User: How can a binder cover exposed leucines on a helical surface while also satisfying the charged side chains around them? That is the problem at this site on a HEAT repeat domain-containing protein from Gammaproteobacteria.

Target sequence: MPCGAVRALGDTDLGSAVDPVYTAYRDNDNELVRRSVVRVLRRLEEFPGAQDAMLEILEDRLNQADTQ

Starting minibinder, 78 residues: MGKKEEEVLKEIKEVLEEFKPKIKKKLKKAKKNGDPNPEREETLERIYYNLIKAMGKNKDPKDLIELAKLFISLFKKL

Predicted starting complex, target first:
Amino acid sequence: MPCGAVRALGDTDLGSAVDPVYTAYRDNDNELVRRSVVRVLRRLEEFPGAQDAMLEILEDRLNQADTQ
Amino acid sequence: MGKKEEEVLKEIKEVLEEFKPKIKKKLKKAKKNGDPNPEREETLERIYYNLIKAMGKNKDPKDLIELAKLFISLFKKL
């Protein structure tokens, strides 16, 4: 279950979890998974990769809102 | 529940107006310093205007509230 894997990666509190967590966002259209990714990235926010990933997610979601 | 969300969204819109000059200042400083990665600041500015535009449409206030909170958190970190 992608949500469970995303949460488990976040629980490590390791910067190396950022890439697989962000990959889960890009590979999944499920909003539950995507919201879990955002929560985990916010938990990992001190790591530079997480900040960049969250910027990309934020722009992506706003672009989707704009096209509707 | 919908009224509470609209009130929160209104408060967030007011907070976001304070970020407009801060974003311009952050971008101007990055360009002056020759920052090799001004893309973060340019992305923040783009996100800010897109967020304001989306809030004007008021299409999904719950989602917009969460996106605005994320923006504010990122701005403070960057």

Advisor: It needs a nonpolar center with a complementary rim. From helices 2 and 3, binder I47, L51, L67, L70 and L74 cover a strip formed by target M54, L55, L58 and L62. Target D52, E56, E59 and D66 line one side, while target R35, R42, E45 and R61 lie toward the other. All structures and outcomes here are computed, and only experiments could confirm them. Each variant mutates the best binder so far, called the reference, and is compared with it.

User: Do T to R at position 43 and K to A at position 77 make a better or a worse binder?

Advisor: A better one, by prediction. Binder T43, on helix 2, only grazes target L55 and E59, whereas arginine lies against the leucine and forms a salt bridge with the glutamate. Its long, positively tipped chain plausibly suits this boundary between nonpolar and acidic surface. Binder position 77 touches target E45 before and after. Neither mutation is tested alone, and both enter the reference.

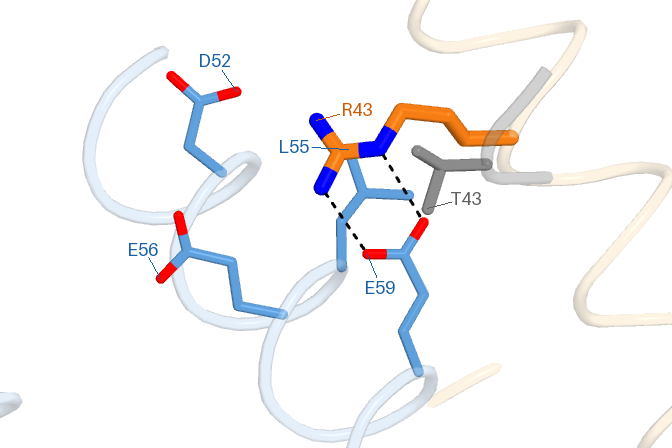
T to R at position 43 near target L55 and E59, with the old side chain gray, the new one orange and target residues blue. Here and below, any dashes link polar atoms that lie close in one sampled model; the text counts only contacts that most of the models share.

User: What would you expect R to I at position 40 and I to F at position 47 to do to binding?

Advisor: I would expect them to weaken it. Binder I40 loses the arginine's salt bridge to target D52 and hydrogen bond to the backbone of target P48. Binder F47 reaches target L62 instead of L55, while binder N50 and L51 lose touch with that L62. Lost charge pairing or crowding by the ring could be responsible. The reference stands.

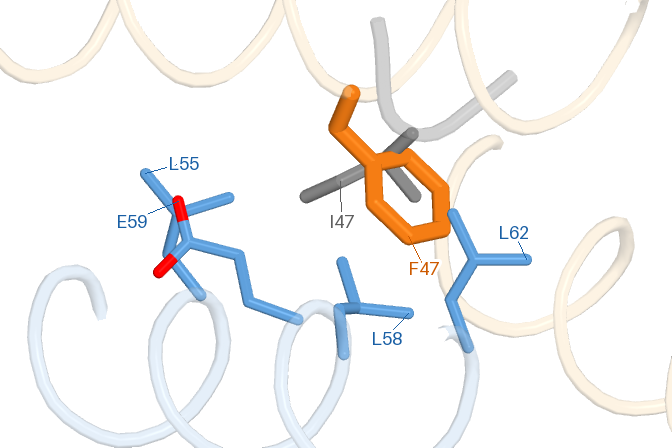
I to F at position 47, with target L55, L58, E59 and L62.

User: Should the variant with L to I at position 16 bind worse than the reference?

Advisor: No, it is predicted to bind about the same. This position is on binder helix 1, where neither side chain makes lasting contact with the target. The mutation is not kept.

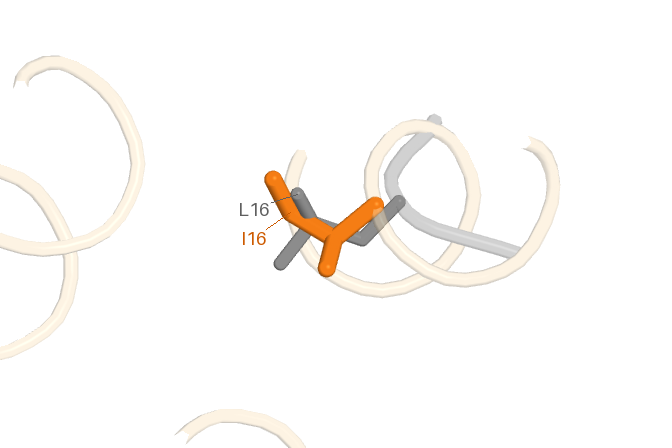
L to I at position 16, with no target residue near enough to draw.

User: True or false: K to R at position 69 with F to I at position 71 would cost some binding.

Advisor: True, predicted binding falls. On helix 3, binder R69 settles against target R42 and binder I71 against target L58, both previously glancing contacts, but binder I47 loses target L55. Bringing two arginines together may be unfavorable, or the phenylalanine may support the binder's own packing. Both mutations are dropped.

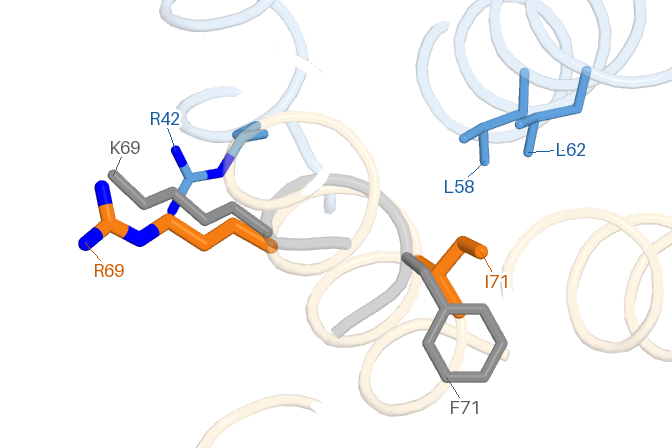
F to I at position 71 and K to R at position 69, with target R42, L58 and L62.

User: Is the binder better or worse with R to Q at position 43 and A to D at position 54?

Advisor: Far worse, the prediction says. Binder Q43 still rests on target L55 but lacks the salt bridge to target E59. Binder D54 presses on target L62, which alanine only skimmed, and brings a negative charge near target D66. Both changes make helix 2 less positive, which probably suits this acidic edge poorly. Neither is kept.

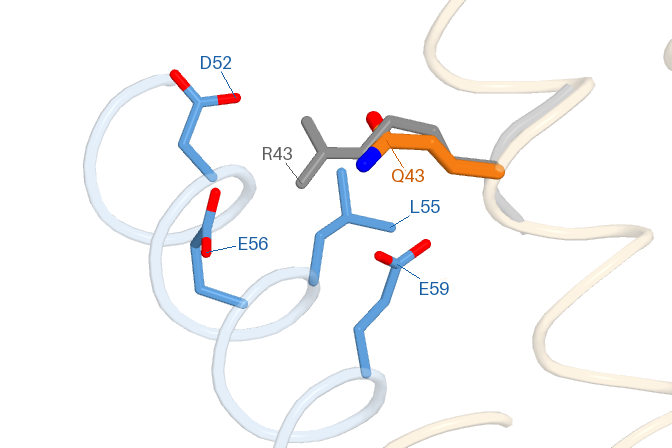
R to Q at position 43, with target D52, L55, E56 and E59.

User: What, if anything, should R to H at position 40 and K to P at position 53 do to binding strength?

Advisor: Probably nothing, as modelled. Binder H40 keeps target L55 and replaces the salt bridge to target D52 with a hydrogen bond, perhaps an adequate substitute. Binder P53 gives up the bridge to target D66, and proline usually strains a helix. A new bridge from binder D63 to target R35 might compensate, but the contacts do not fully explain the tolerance. The reference is unchanged.

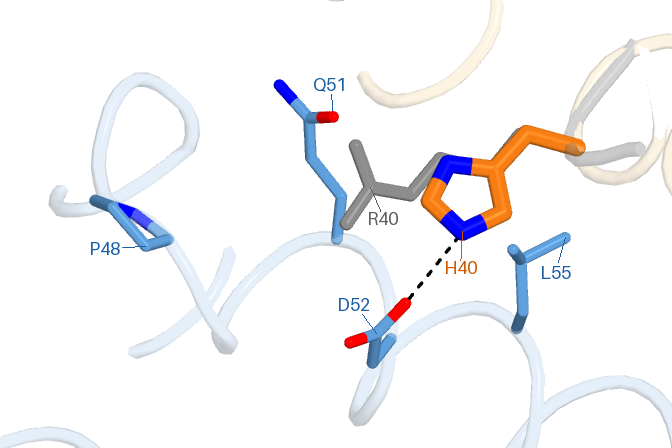
R to H at position 40, with target P48, Q51, D52 and L55.

User: Would K to Y at position 57 plus S to W at position 73 bind worse than the reference?

Advisor: Yes, it is predicted to bind worse. Binder position 57 only brushes target D66 either way. Binder W73 spreads over target R42, E45 and M54, trading serine's hydrogen bond to R42 for one to E45. Meanwhile binder L70 loses target R42 and binder A77 loses target E45, so the bulky ring may displace its neighbors. The variant is set aside.

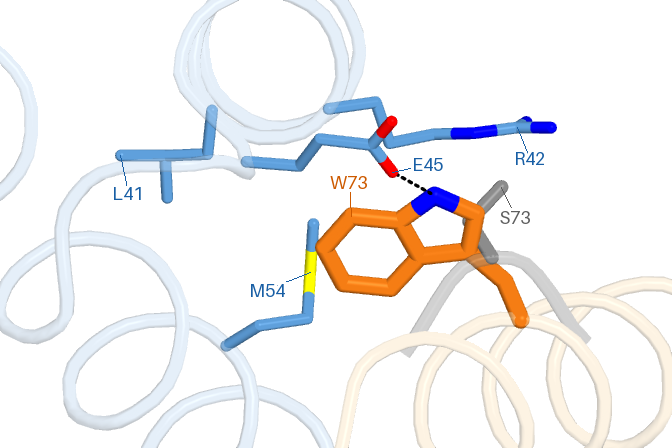
S to W at position 73, with target L41, R42, E45 and M54.

User: True or false: L to F at position 51 would sacrifice some binding.

Advisor: False; computed binding is retained. Either side chain covers target L62, suggesting that this helix 2 position accepts more than one nonpolar shape. Binder N50 loses its own contact with that leucine, and with no net gain the reference keeps L51.

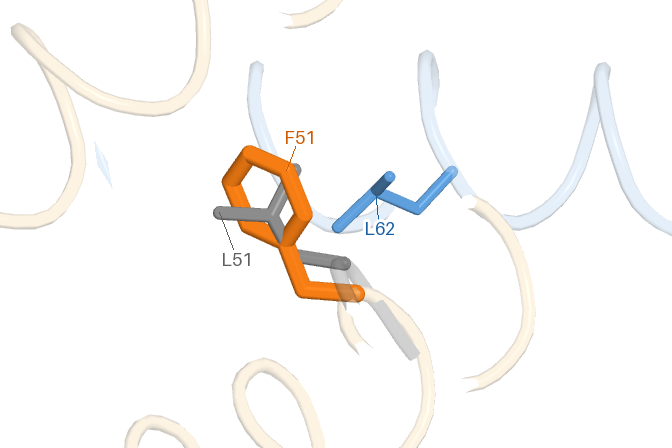
L to F at position 51, with target L62.

User: Does N to R at position 50 improve the binder or worsen it?

Advisor: It improves predicted binding. Binder N50 simply rests against target L62. Arginine keeps that contact, adds a hydrogen bond to target N63 and takes over the salt bridge to target D66 from binder K53. Its reach and charge likely let it serve both strip and rim. This single mutation earns the credit and joins the reference.

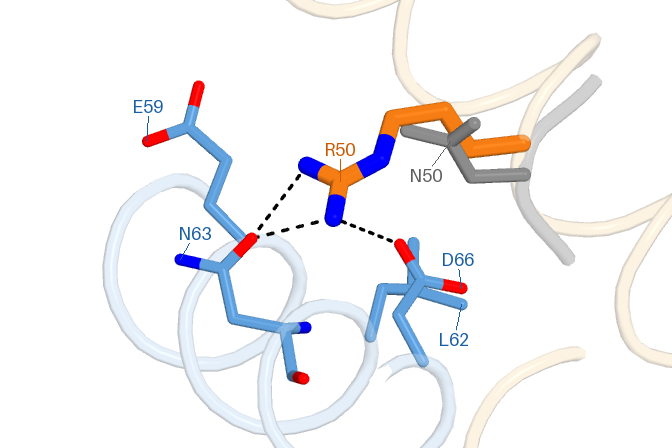
N to R at position 50, with target E59, L62, N63 and D66.

User: How would you expect binding to respond to L to I at position 67 and F to I at position 71?

Advisor: It is expected to weaken. Binder I67 meets target L58, R61 and L62 just as leucine does, and binder I71 gains closer contact with target L58, so the contacts do not explain the loss. Isoleucine branches near the backbone and may fit helix 3 less well. The reference holds.

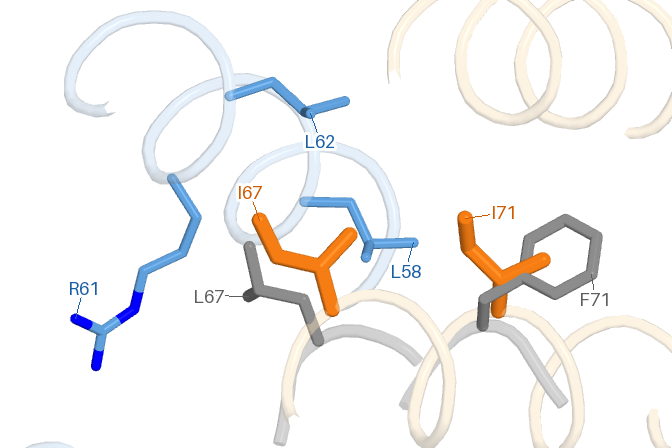
L to I at position 67 and F to I at position 71, with target L58, R61 and L62.

User: Should F to S at position 71 with L to A at position 78 fall below the reference?

Advisor: Yes, its modelled binding is worse. Binder S71 touches target L58, but binder L67 loses that leucine, and the terminal A78 scarcely reaches target Q51, against which L78 rested. Removing nonpolar bulk at either position could be the cause. Neither mutation is carried forward.

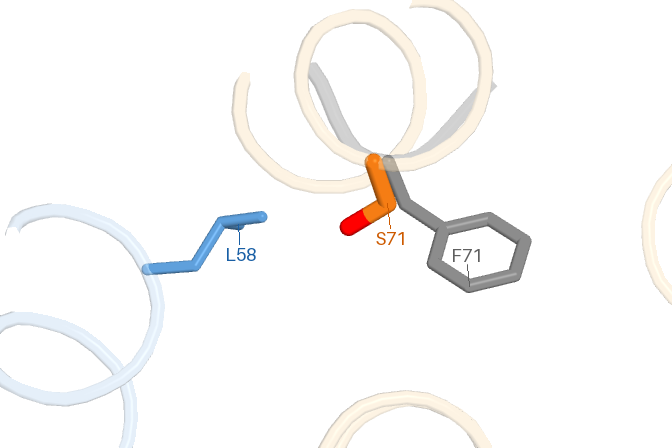
F to S at position 71, with target L58.

User: True or false: L to I at position 67 and L to E at position 74 would reduce binding.

Advisor: True, and the predicted loss is large. In the reference, binder L67 covers target L58, R61 and L62, and binder L74 covers target Q51, M54 and L55. The variant cannot be placed reliably on the target, so its contacts are unknown. Burying a carboxylate against methionine and leucine is a likely penalty, though it is not isolated here. The variant is discarded.

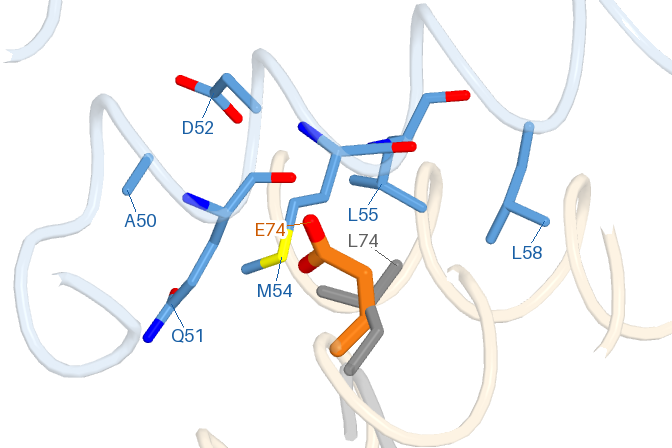
L to E at position 74, overlaid on the reference pose, with target Q51, M54 and L55.

User: Do F to A at position 71 and L to H at position 78 give a better or a worse binder?

Advisor: A worse one, as computed. Binder A71 contacts target L58, but binder H78 has no stable partner in place of target Q51, and binder A77 slips off target E45. The binder's tail may sit less securely, or the missing ring may loosen its core. The reference stays.

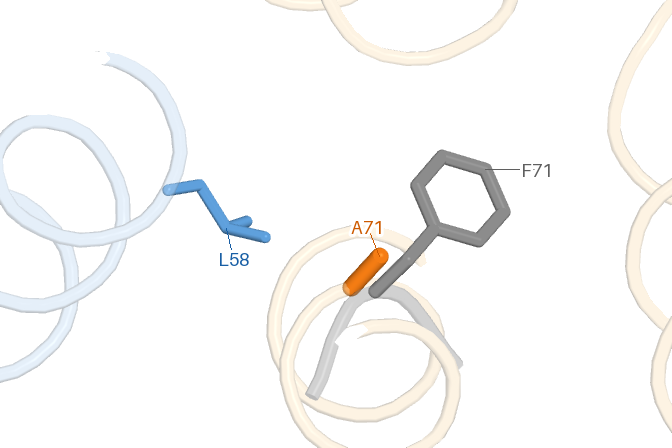
F to A at position 71, with target L58.

User: What effect do you expect from E to G at position 18 and L to T at position 70?

Advisor: Stronger binding is expected. Binder T70 preserves leucine's contacts with target V38, M54 and L58 and hydrogen bonds to target R42. That arginine also gains a salt bridge with binder E66, while losing its bond to binder S73. Threonine's methyl and hydroxyl may suit this half-polar spot. Binder position 18, on helix 1, has no steady target contact either way, but an indirect contribution remains possible. Both mutations pass into the reference.

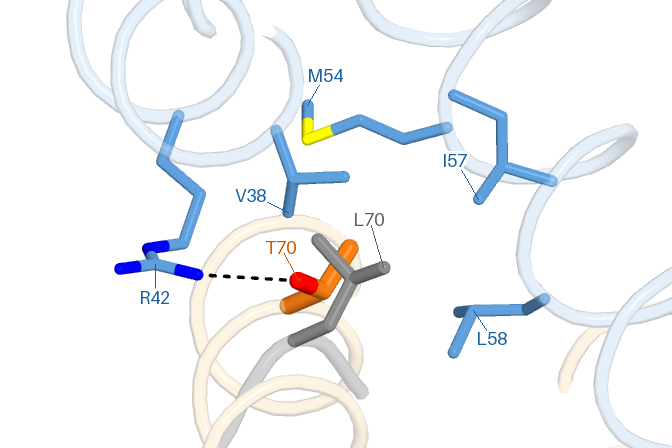
L to T at position 70, with target V38, R42, M54 and L58.

User: Would the variant with R to M at position 43 and R to E at position 50 bind worse than the reference?

Advisor: Yes, far worse in the prediction. Binder R43 and R50 form salt bridges with target E59 and D66, respectively, and no dependable bound arrangement emerges for the variant. Methionine cannot pair with an acid and glutamate would repel one, which probably undermines the match along this edge. Both arginines stay.

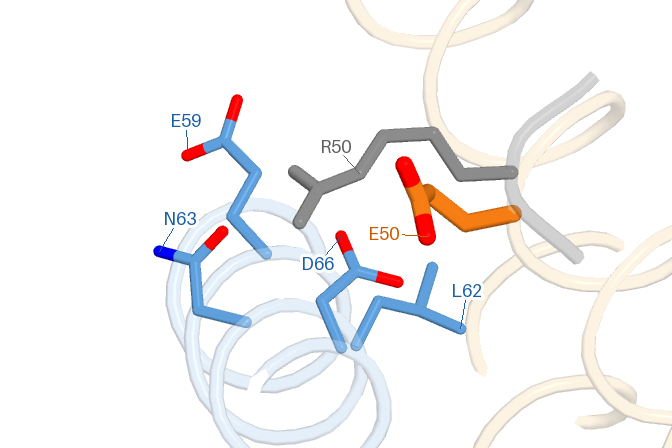
R to E at position 50, overlaid on the reference pose, with target E59, L62, N63 and D66.

User: True or false: D to M at position 63 and K to R at position 76 would cost binding.

Advisor: False; the model has it gaining. Binder M63 exchanges aspartate's salt bridge with target R61 for packing against that side chain. Binder R76 forms a bridge to target E45, where lysine had no lasting contact, and binder R43 adds one to target E56. Helix 3 may now be better held at both ends, though the two contributions cannot be separated. This becomes the reference.

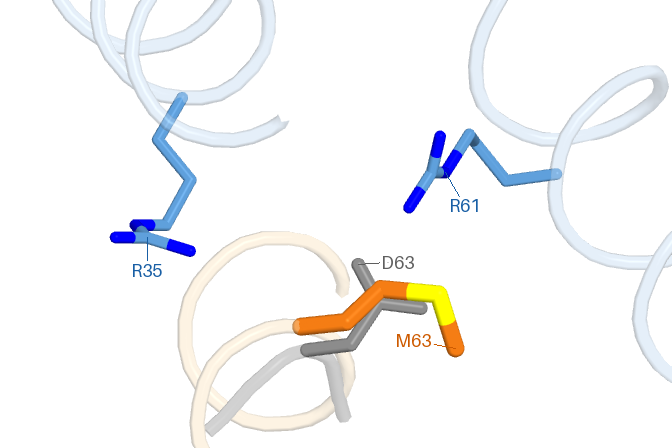
D to M at position 63, with target R35 and R61.

User: Is the binder better or worse after K to E at position 59 and T to S at position 70?

Advisor: Worse, by prediction. Binder S70 keeps the hydrogen bond to target R42 but loses target M54 and L58, suggesting that threonine's methyl matters. In the binder's loop, E59 loses lysine's faint contact with target Q68. The bridge from binder R76 to target E45 also disappears, so the blame may be shared. Neither mutation is adopted.

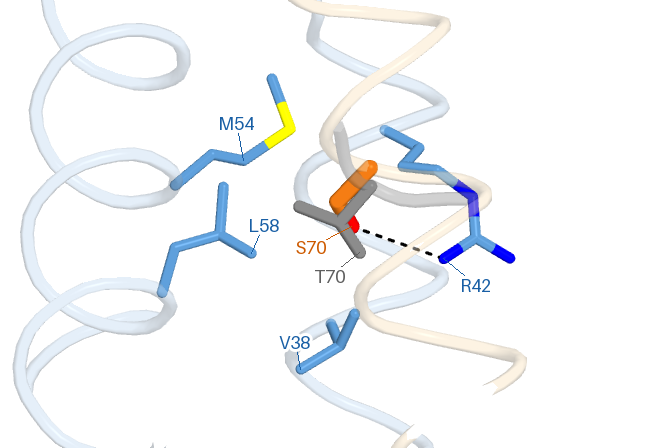
T to S at position 70, with target V38, R42, M54 and L58.

User: Which design comes out best overall?

Advisor: The one carrying E to G at position 18, T to R at position 43, N to R at position 50, D to M at position 63, L to T at position 70, K to R at position 76 and K to A at position 77. It is predicted to bind far better than the start, with a confidently modelled interface.

Final sequence: MGKKEEEVLKEIKEVLEGFKPKIKKKLKKAKKNGDPNPEREERLERIYYRLIKAMGKNKDPKMLIELAKTFISLFRAL

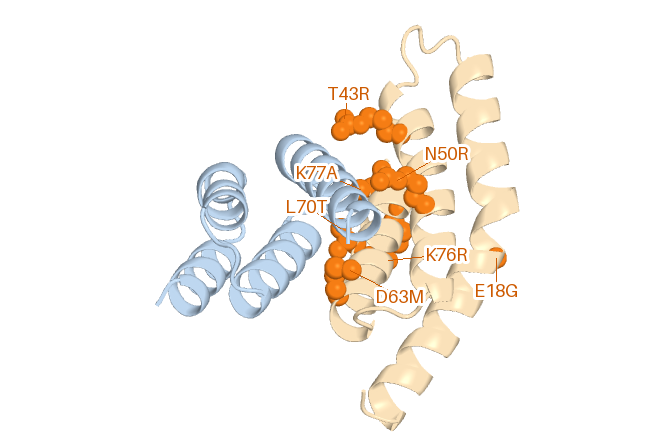
The whole final complex, with the target pale blue, the binder pale orange and side chains that differ from the start as orange spheres.

User: What does this target want from a binder?

Advisor: The predictions favor long, positive side chains along helix 2, with binder R40, R43 and R50 pairing with target D52, E56, E59 and D66 while leaning on the leucines. The evidence is cleanest for position 50, and histidine appears tolerable at 40.

In the center they favor nonpolar binder residues: I47, L67, L74, and leucine or phenylalanine at 51. Binder F71 and L78 seem worth keeping, since every variant replacing them fares worse, although always with another mutation present. Along helix 3, the favored combination is threonine at 70 for both packing and hydrogen bonding, methionine at 63 against target R61, and arginine at 76 facing target E45.

The largest predicted losses come from paired mutations that put an acid at binder position 50, 54 or 74, so avoid negative charge near target D66 or over the nonpolar strip. More tentatively, the predictions disfavor bulky rings at binder positions 47 and 73, and a side chain as small as serine at 70.